Biochemist: The target is a bacterial YdhG-like domain-containing protein: MTPPPPITDPGVAAVFQAYPEPLRERLLALRTLVYEAAPSPLTESLKWGQPAWRRTDGRGTTVRLDALKGVDGGHALYVHCQTSLVDTFRGLYGDQLRFEGDRAILLSLDQPAPREALAHCIGLALSYRT

The starting minibinder is: HSERRIYGPVIEVYPRDARRFRRKIERLKRRLEREYGELFRMAIKKEKKKVGGYDHFKLHVRVRDRRVYRRVKRELRRLLRRLGVRFKIFEMV

Predicted starting complex, target first:
Amino acid sequence: MTPPPPITDPGVAAVFQAYPEPLRERLLALRTLVYEAAPSPLTESLKWGQPAWRRTDGRGTTVRLDALKGVDGGHALYVHCQTSLVDTFRGLYGDQLRFEGDRAILLSLDQPAPREALAHCIGLALSYRT
Amino acid sequence: HSERRIYGPVIEVYPRDARRFRRKIERLKRRLEREYGELFRMAIKKEKKKVGGYDHFKLHVRVRDRRVYRRVKRELRRLLRRLGVRFKIFEMV
Repeated sequence: MTPPPPITDPGVAAVFQAYPEPLRERLLALRTLVYEAAPSPLTESLKWGQPAWRRTDGRGTTVRLDALKGVDGGHALYVHCQTSLVDTFRGLYGDQLRFEGDRAILLSLDQPAPREALAHCIGLALSYRT
Repeated sequence: HSERRIYGPVIEVYPRDARRFRRKIERLKRRLEREYGELFRMAIKKEKKKVGGYDHFKLHVRVRDRRVYRRVKRELRRLLRRLGVRFKIFEMV
């Protein structure tokens, strides 16, 4: 098991530093999971002010993480709505995961992160082919 | 540990008759989901763009047991071969 690379993008680092505990710890753990699920090296950046990852070779789609404003402990994993990936995730994990619209898996600190399901969904997004 | 492993292949399928294929694959999906409960799910997606003039479907699978996975894979191949459709399996997880 390889640790994730350090955060080198100053904007990404600032965003993670701004999250309150224990949410920051959770979102950093989910960042580790993104790297564990990745089929190839990732580029880390900000998209719409949110930490974002995409394969460095430009394949696949972008995955994003952020806290949910106005929801204590709420956070989400985002994918591009145009891929219809959330519909796929609902079909595979509707019995386990919560979703919003066409772009978000909704998460809460009230429960352990469902690591296997999330890793699968992240892997599908990062391996997405048009 | 290993019993919690998820097998999640993606099967890309290129049918000549998309409506017939959809009907047959939905029937298999319902049967396998009934038979295996939480151990099996499949999501069927018709892609907007055709490939080489054929409709393009992706079948996404979630299986939580190695023996169930082997059985599901065998059932899918049997159906796809019986329908005479071109397909490719991408093993991911």

Structural biologist: Structures and outcomes alike come from computer predictions, not from an assay.

Biochemist: The first round substitutes Lys45Ala and Glu47Arg in the binder. Explain what they do to binding.

Structural biologist: They are predicted to enhance it. In a loop, Glu47 only grazes the target's Tyr128, whereas the longer arginine hydrogen-bonds to it. Position 45, on strand 2, makes little contact as either lysine or alanine. Elsewhere, the binder's Lys48 gains a salt bridge to target Asp102, while contacts with target Tyr93, Asp95 and Gln96 are lost. Arginine's reach may explain the gain, but the substitutions arrive together and share the credit. Both enter the working design.

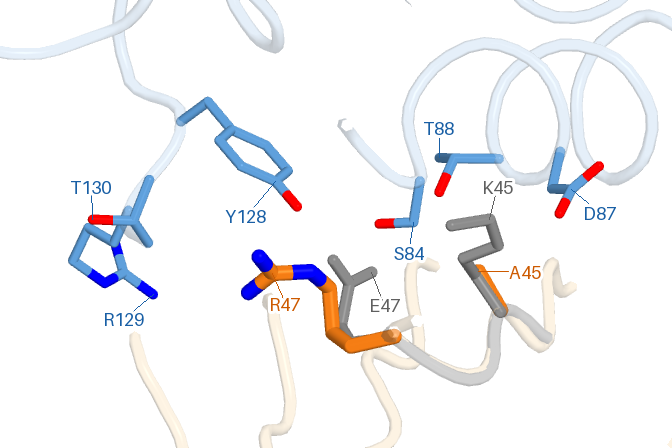
Lys45Ala and Glu47Arg, with old side chains in gray, new ones in orange and target residues, including Ser84, Tyr128 and Arg129, in blue. In every panel, a dashed line is a polar contact in that particular model; the text follows the consensus of the predictions, so the two can differ.

Biochemist: Is the effect of Lys29Leu with His60Phe on affinity positive, negative, or null?

Structural biologist: Strongly negative, by prediction. His60, on binder strand 3, rests against the target's Thr88 and Leu124, while Lys29 on helix 2 just brushes target Gly91. After the substitutions, the binder cannot be placed reliably on the target, so there are no new contacts to read. A larger, nonpolar ring may fit poorly at 60, but Leu29 could also be responsible. Neither is kept.

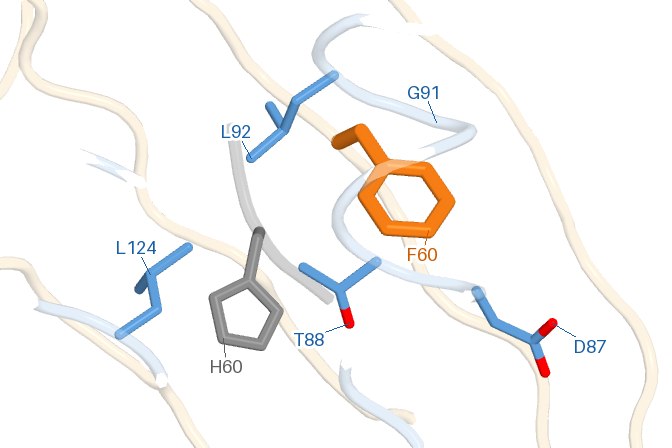
His60Phe beside target Asp87, Thr88, Gly91, Leu92 and Leu124.

Biochemist: Does Phe90Arg render the binder less effective at binding the target?

Structural biologist: No, it is predicted to be about equally effective. Phe90, on strand 4, lies against the target's Arg129. Arginine stays close to that residue, trading aromatic packing for a meeting of two positive charges. That might be expected to hurt, though a regained salt bridge from binder Arg62 to target Asp95 may compensate. The working design is unchanged.

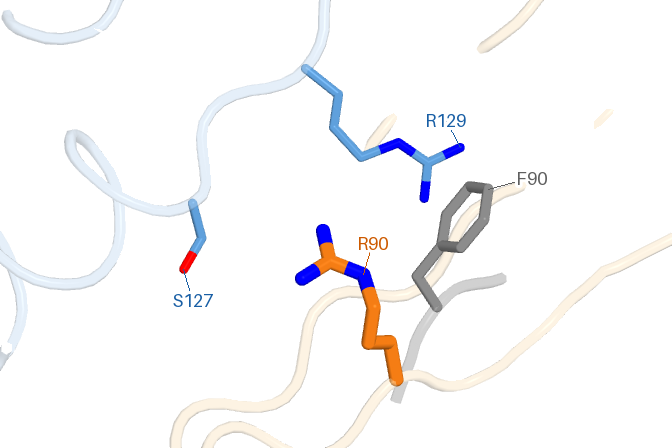
Phe90Arg beside target Ser127 and Arg129.

Biochemist: Explain what His60Ser and Phe90Arg do together.

Structural biologist: They enhance predicted binding. Serine gives up histidine's packing and only skims the target's Thr88 and Leu92. Arg90 now lies along target Arg129 and hydrogen-bonds to the backbone of Ser127, and the binder's Met92 gains contact with target Gly123. Since Phe90Arg alone changes little, Ser60 makes the difference, at least alongside Arg90. Perhaps a small side chain lets this part of the sheet settle against the target. Both are carried forward.

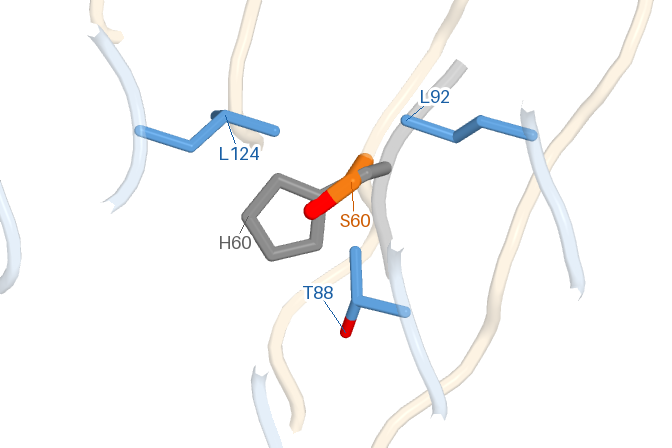
His60Ser beside target Thr88, Leu92 and Leu124.

Biochemist: Is the effect of Arg90Lys positive, negative, or null?

Structural biologist: Negative for computed affinity. Lysine keeps the charge but loses arginine's hold on the target's Ser127 and Arg129, and finds no lasting partner. Binder Lys58 and Met92 also lose some packing. Arginine's flat guanidinium group can stack and donate hydrogen bonds at once, which lysine's compact tip apparently cannot match here. Arg90 stays.

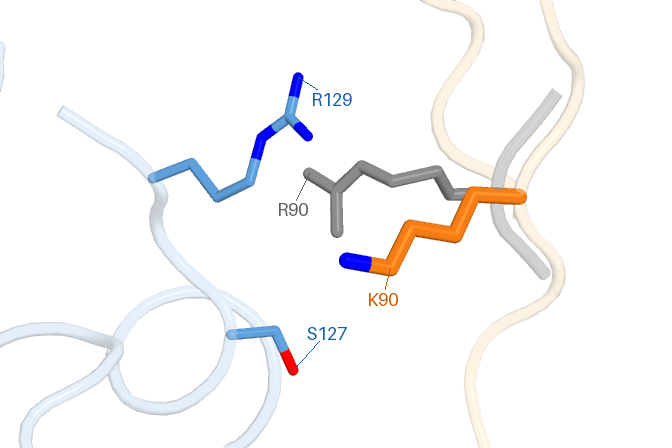
Arg90Lys with target Ser127 and Arg129.

Biochemist: Does Lys58Asp make the binder less effective?

Structural biologist: No, more effective in the prediction. Lys58, on strand 3, leans on the target's Tyr128 and bonds to the backbone of Arg129. Aspartate instead hydrogen-bonds to target Ser84, whose hydroxyl suits a carboxylate. Meanwhile, binder Glu12 gains a salt bridge to Arg129, and binder Arg47 and Lys48 pack against target Tyr128 and Gln82, respectively. Removing a positive charge near Arg129 plausibly helps these neighbours into place. Asp58 joins the working design.

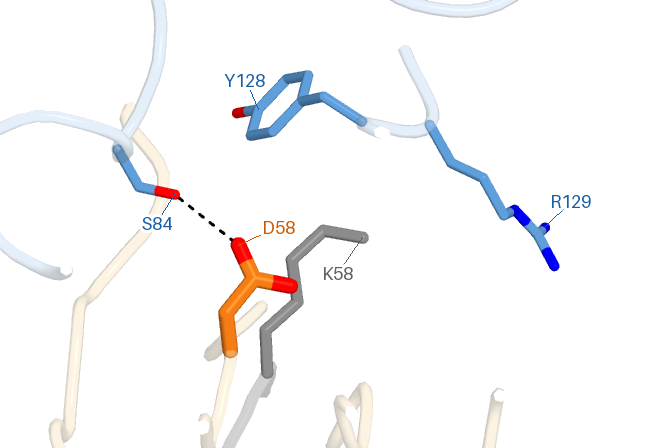
Lys58Asp with target Ser84, Tyr128 and Arg129.

Biochemist: What do Glu12Asp and Arg90His do to binding?

Structural biologist: They leave modelled binding about unchanged. On strand 1, the shorter Asp12 preserves the salt bridge to the target's Arg129. His90 loses the bond to target Ser127, but still packs against Arg129 and now hydrogen-bonds to it. Both positions seem to do comparable work with different side chains. Neither substitution is adopted.

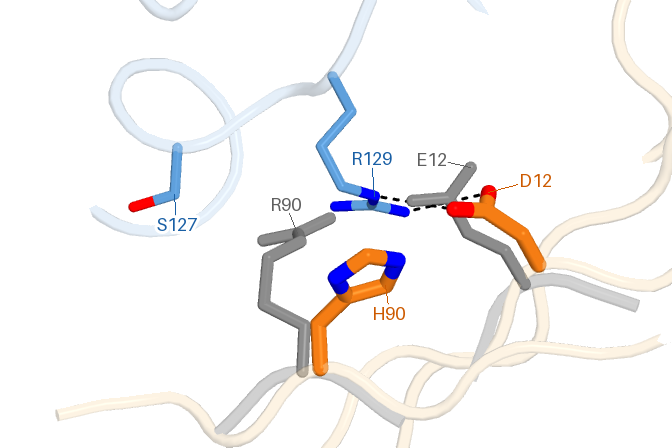
Glu12Asp and Arg90His with target Ser127 and Arg129.

Biochemist: This round pairs Asp55His with Asp58Lys. Positive, negative, or null?

Structural biologist: Negative for predicted affinity. Loop position 55 has no stable contact with the target either way. Lys58 abandons target Ser84 and returns to Tyr128 and the Arg129 backbone, while the binder's Arg47 loses those same contacts and Glu12 loses its salt bridge. This largely undoes the earlier rearrangement and suggests that lysine competes with Arg47, though an effect of His55 cannot be excluded. Both aspartates stay.

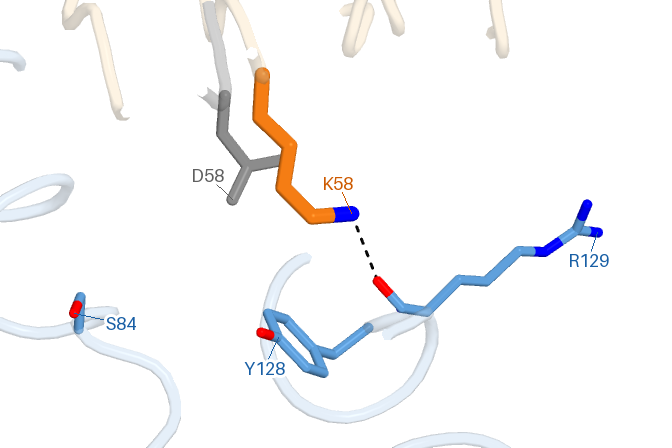
Asp58Lys with target Ser84, Tyr128 and Arg129.

Biochemist: Do Arg47Gly and Lys88Arg render the binder less effective?

Structural biologist: Yes, it is expected to be less effective. With no side chain, Gly47 loses all of arginine's contacts with the target's Tyr128 and Arg129, and it may loosen the loop. The bond from binder Asp58 to target Ser84 goes too. Position 88, on strand 4, holds a positive charge near Arg129 in both versions, so glycine is the likelier cause, though it is not isolated. The pair is dropped.

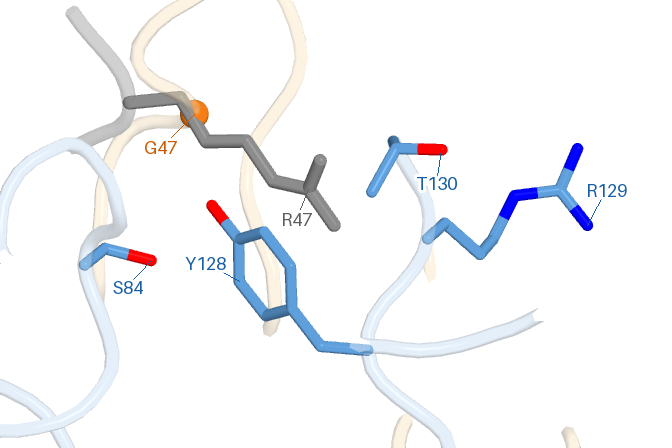
Arg47Gly with target Ser84, Tyr128, Arg129 and Thr130.

Biochemist: Explain what Ala43Trp does to binding.

Structural biologist: It impairs predicted binding. Ala43, on strand 2, nestles against the target helix at Thr88, Gly91 and Leu92. Tryptophan keeps those contacts and adds packing and a hydrogen bond with target Asp87. However, binder Asp58 loses target Ser84, and binder Lys48 loses target Gln82. The bulky ring probably shifts the sheet, so a local gain costs contacts farther away. Alanine remains.

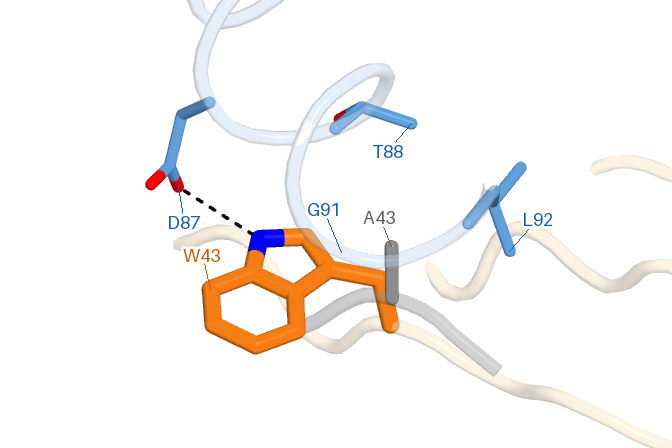
Ala43Trp against target Asp87, Thr88, Gly91 and Leu92.

Biochemist: Is the effect of Ala43Gln with Lys46Tyr positive, negative, or null?

Structural biologist: The computed effect is negative. Gln43 keeps alanine's packing and adds a hydrogen bond to the target's Asp87, yet the same links to target Ser84 and Gln82 disappear. Position 46, on the same strand, hardly reaches Ser84 before or after. The resemblance to tryptophan suggests limited room at 43, although Tyr46 may contribute. Neither is kept.

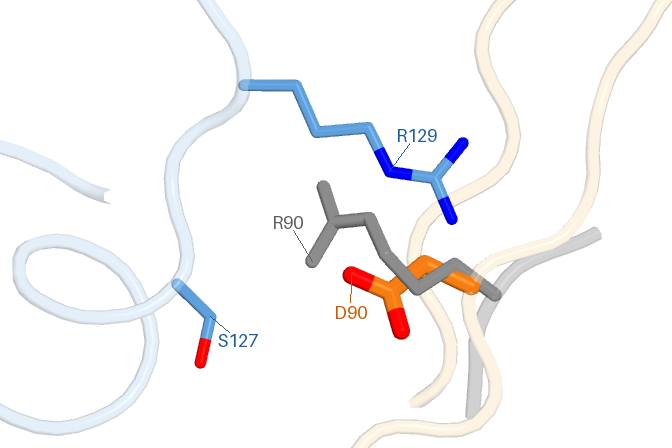
Arg90Asp with target Ser127 and Arg129.

Biochemist: That pair actually follows the round with Arg90Asp. Does Arg90Asp render the binder less effective?

Structural biologist: No, about equally effective, as modelled against the same working design. Aspartate gives up the bond to the target's Ser127 but still packs against Arg129, now with a salt bridge. Phenylalanine, arginine, histidine and aspartate all stay beside Arg129 and can be tolerated, whereas lysine loses contact and fares worse. Staying engaged therefore seems to matter more than charge. The working design keeps Arg90, along with Ala43 and Lys46.

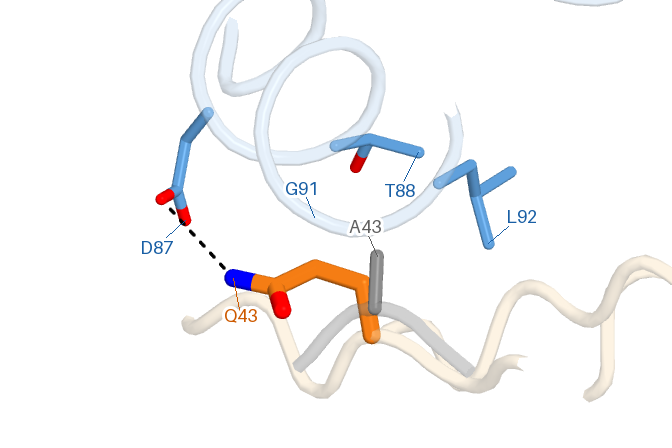
Ala43Gln against target Asp87, Thr88, Gly91 and Leu92.

Biochemist: Explain what Arg47Glu and Arg64Tyr do to binding.

Structural biologist: They are predicted to impair it. Glu47 looks well accommodated: it retains contact with the target's Tyr128, hydrogen-bonds to Ser84 and forms a salt bridge with Arg129. But binder Asp58 loses its own bond to Ser84. In another loop, Tyr64 gives up arginine's salt bridge to target Glu116 and scarcely reaches Tyr93. Either loss could matter, and the contacts do not settle which. Both arginines stay.

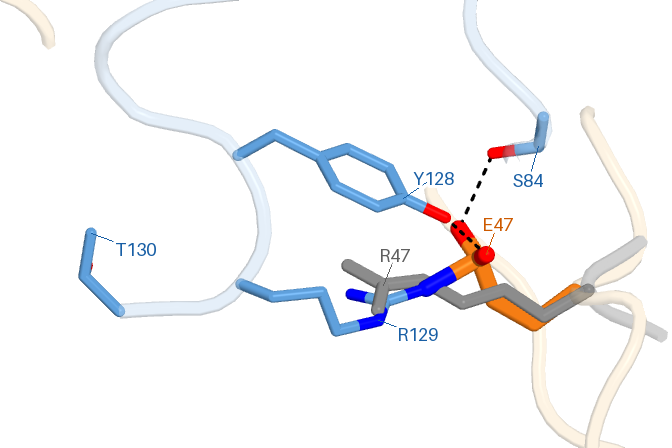
Arg47Glu with target Ser84, Tyr128, Arg129 and Thr130.

Biochemist: Is the effect of Asp58Tyr with Arg90His positive, negative, or null?

Structural biologist: Strongly negative for predicted affinity. Tyr58 leaves the target's Ser84 for Tyr128 and the Arg129 backbone, and binder Arg47 loses its grip on both. His90 again trades the bond to target Ser127 for one to Arg129. Because histidine is tolerated alongside Asp12, tyrosine is the main suspect, apparently displacing Arg47 much as lysine does. The working design stands.

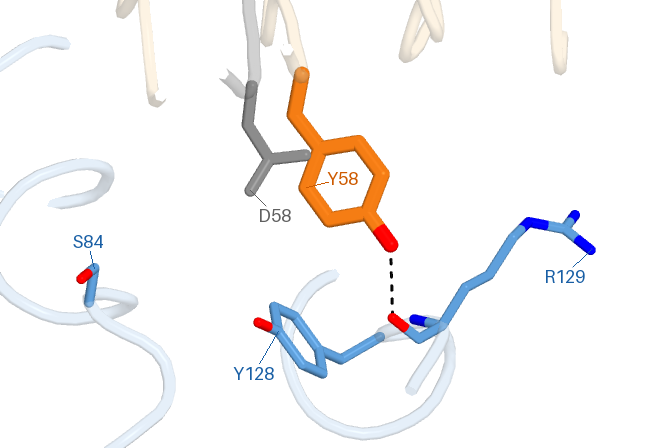
Asp58Tyr with target Ser84, Tyr128 and Arg129.

Biochemist: Does Tyr7Leu make the binder less effective?

Structural biologist: No, it is expected to bind about as well. Tyr7, on helix 1, rests against the target's His120, while leucine makes no consistent contact. That ring contact appears to contribute little. Tyr7 is retained.

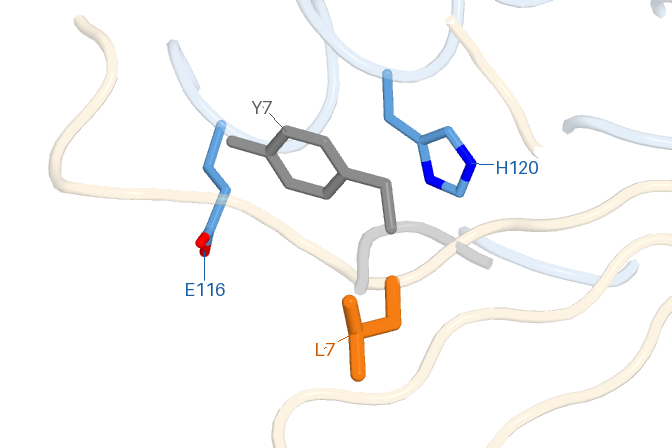
Tyr7Leu near target Glu116 and His120.

Biochemist: What do Val61Gln and Arg64His do to binding?

Structural biologist: They leave predicted binding much the same. Position 61, on strand 3, only grazes the target's Leu92 and His120 in either form. His64 loses the salt bridge to target Glu116, and binder Arg47 loses its hydrogen bond to Tyr128, while binder Arg62 gains a salt bridge to target Asp95. The lost links seem dispensable or compensated. Neither substitution is carried forward.

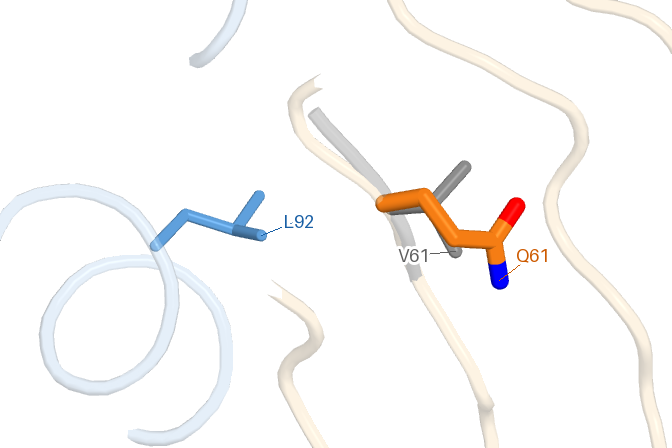
Val61Gln near target Leu92.

Biochemist: Which design comes out best overall?

Structural biologist: The one carrying Lys45Ala, Glu47Arg, Lys58Asp, His60Ser and Phe90Arg. It is predicted to bind far better than the start, with a confidently modelled interface.

Its sequence is: HSERRIYGPVIEVYPRDARRFRRKIERLKRRLEREYGELFRMAIAKRKKKVGGYDHFDLSVRVRDRRVYRRVKRELRRLLRRLGVRFKIREMV

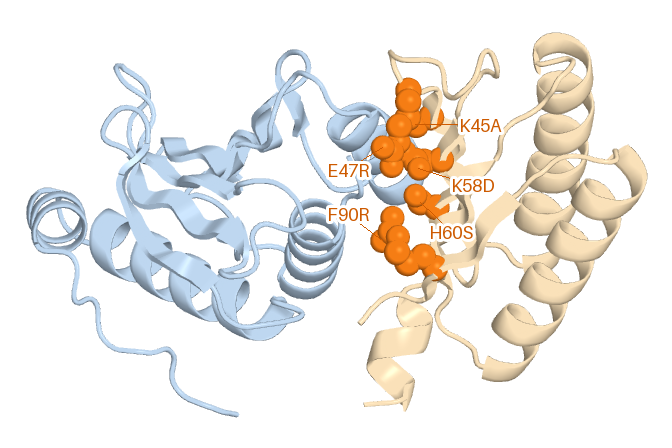
The final complex, with the target in pale blue, the binder in pale orange and side chains that differ from the start as orange spheres.

Biochemist: What does this target want from a binder?

Structural biologist: The predictions favor a sheet lying close to the target helix from Ser84 to Leu92, together with a grip on the target's Ser127, Tyr128 and Arg129. Facing the helix, they favor small binder side chains, alanine at 43 and serine at 60, plus aspartate at 58 to bond with Ser84. Every setback after Asp58 arrives involves losing that bond.

For the grip, they favor binder Arg47 against Tyr128, an acid at 12 to pair with Arg129, and a residue at 90 that stays beside Arg129, whatever its charge. Binder positions 7, 61 and 64 look more forgiving. The predictions argue against bulk at 43, lysine at 58 or 90 and, on the weaker evidence of paired substitutions, tyrosine at 58, phenylalanine at 60, and glycine or glutamate at 47.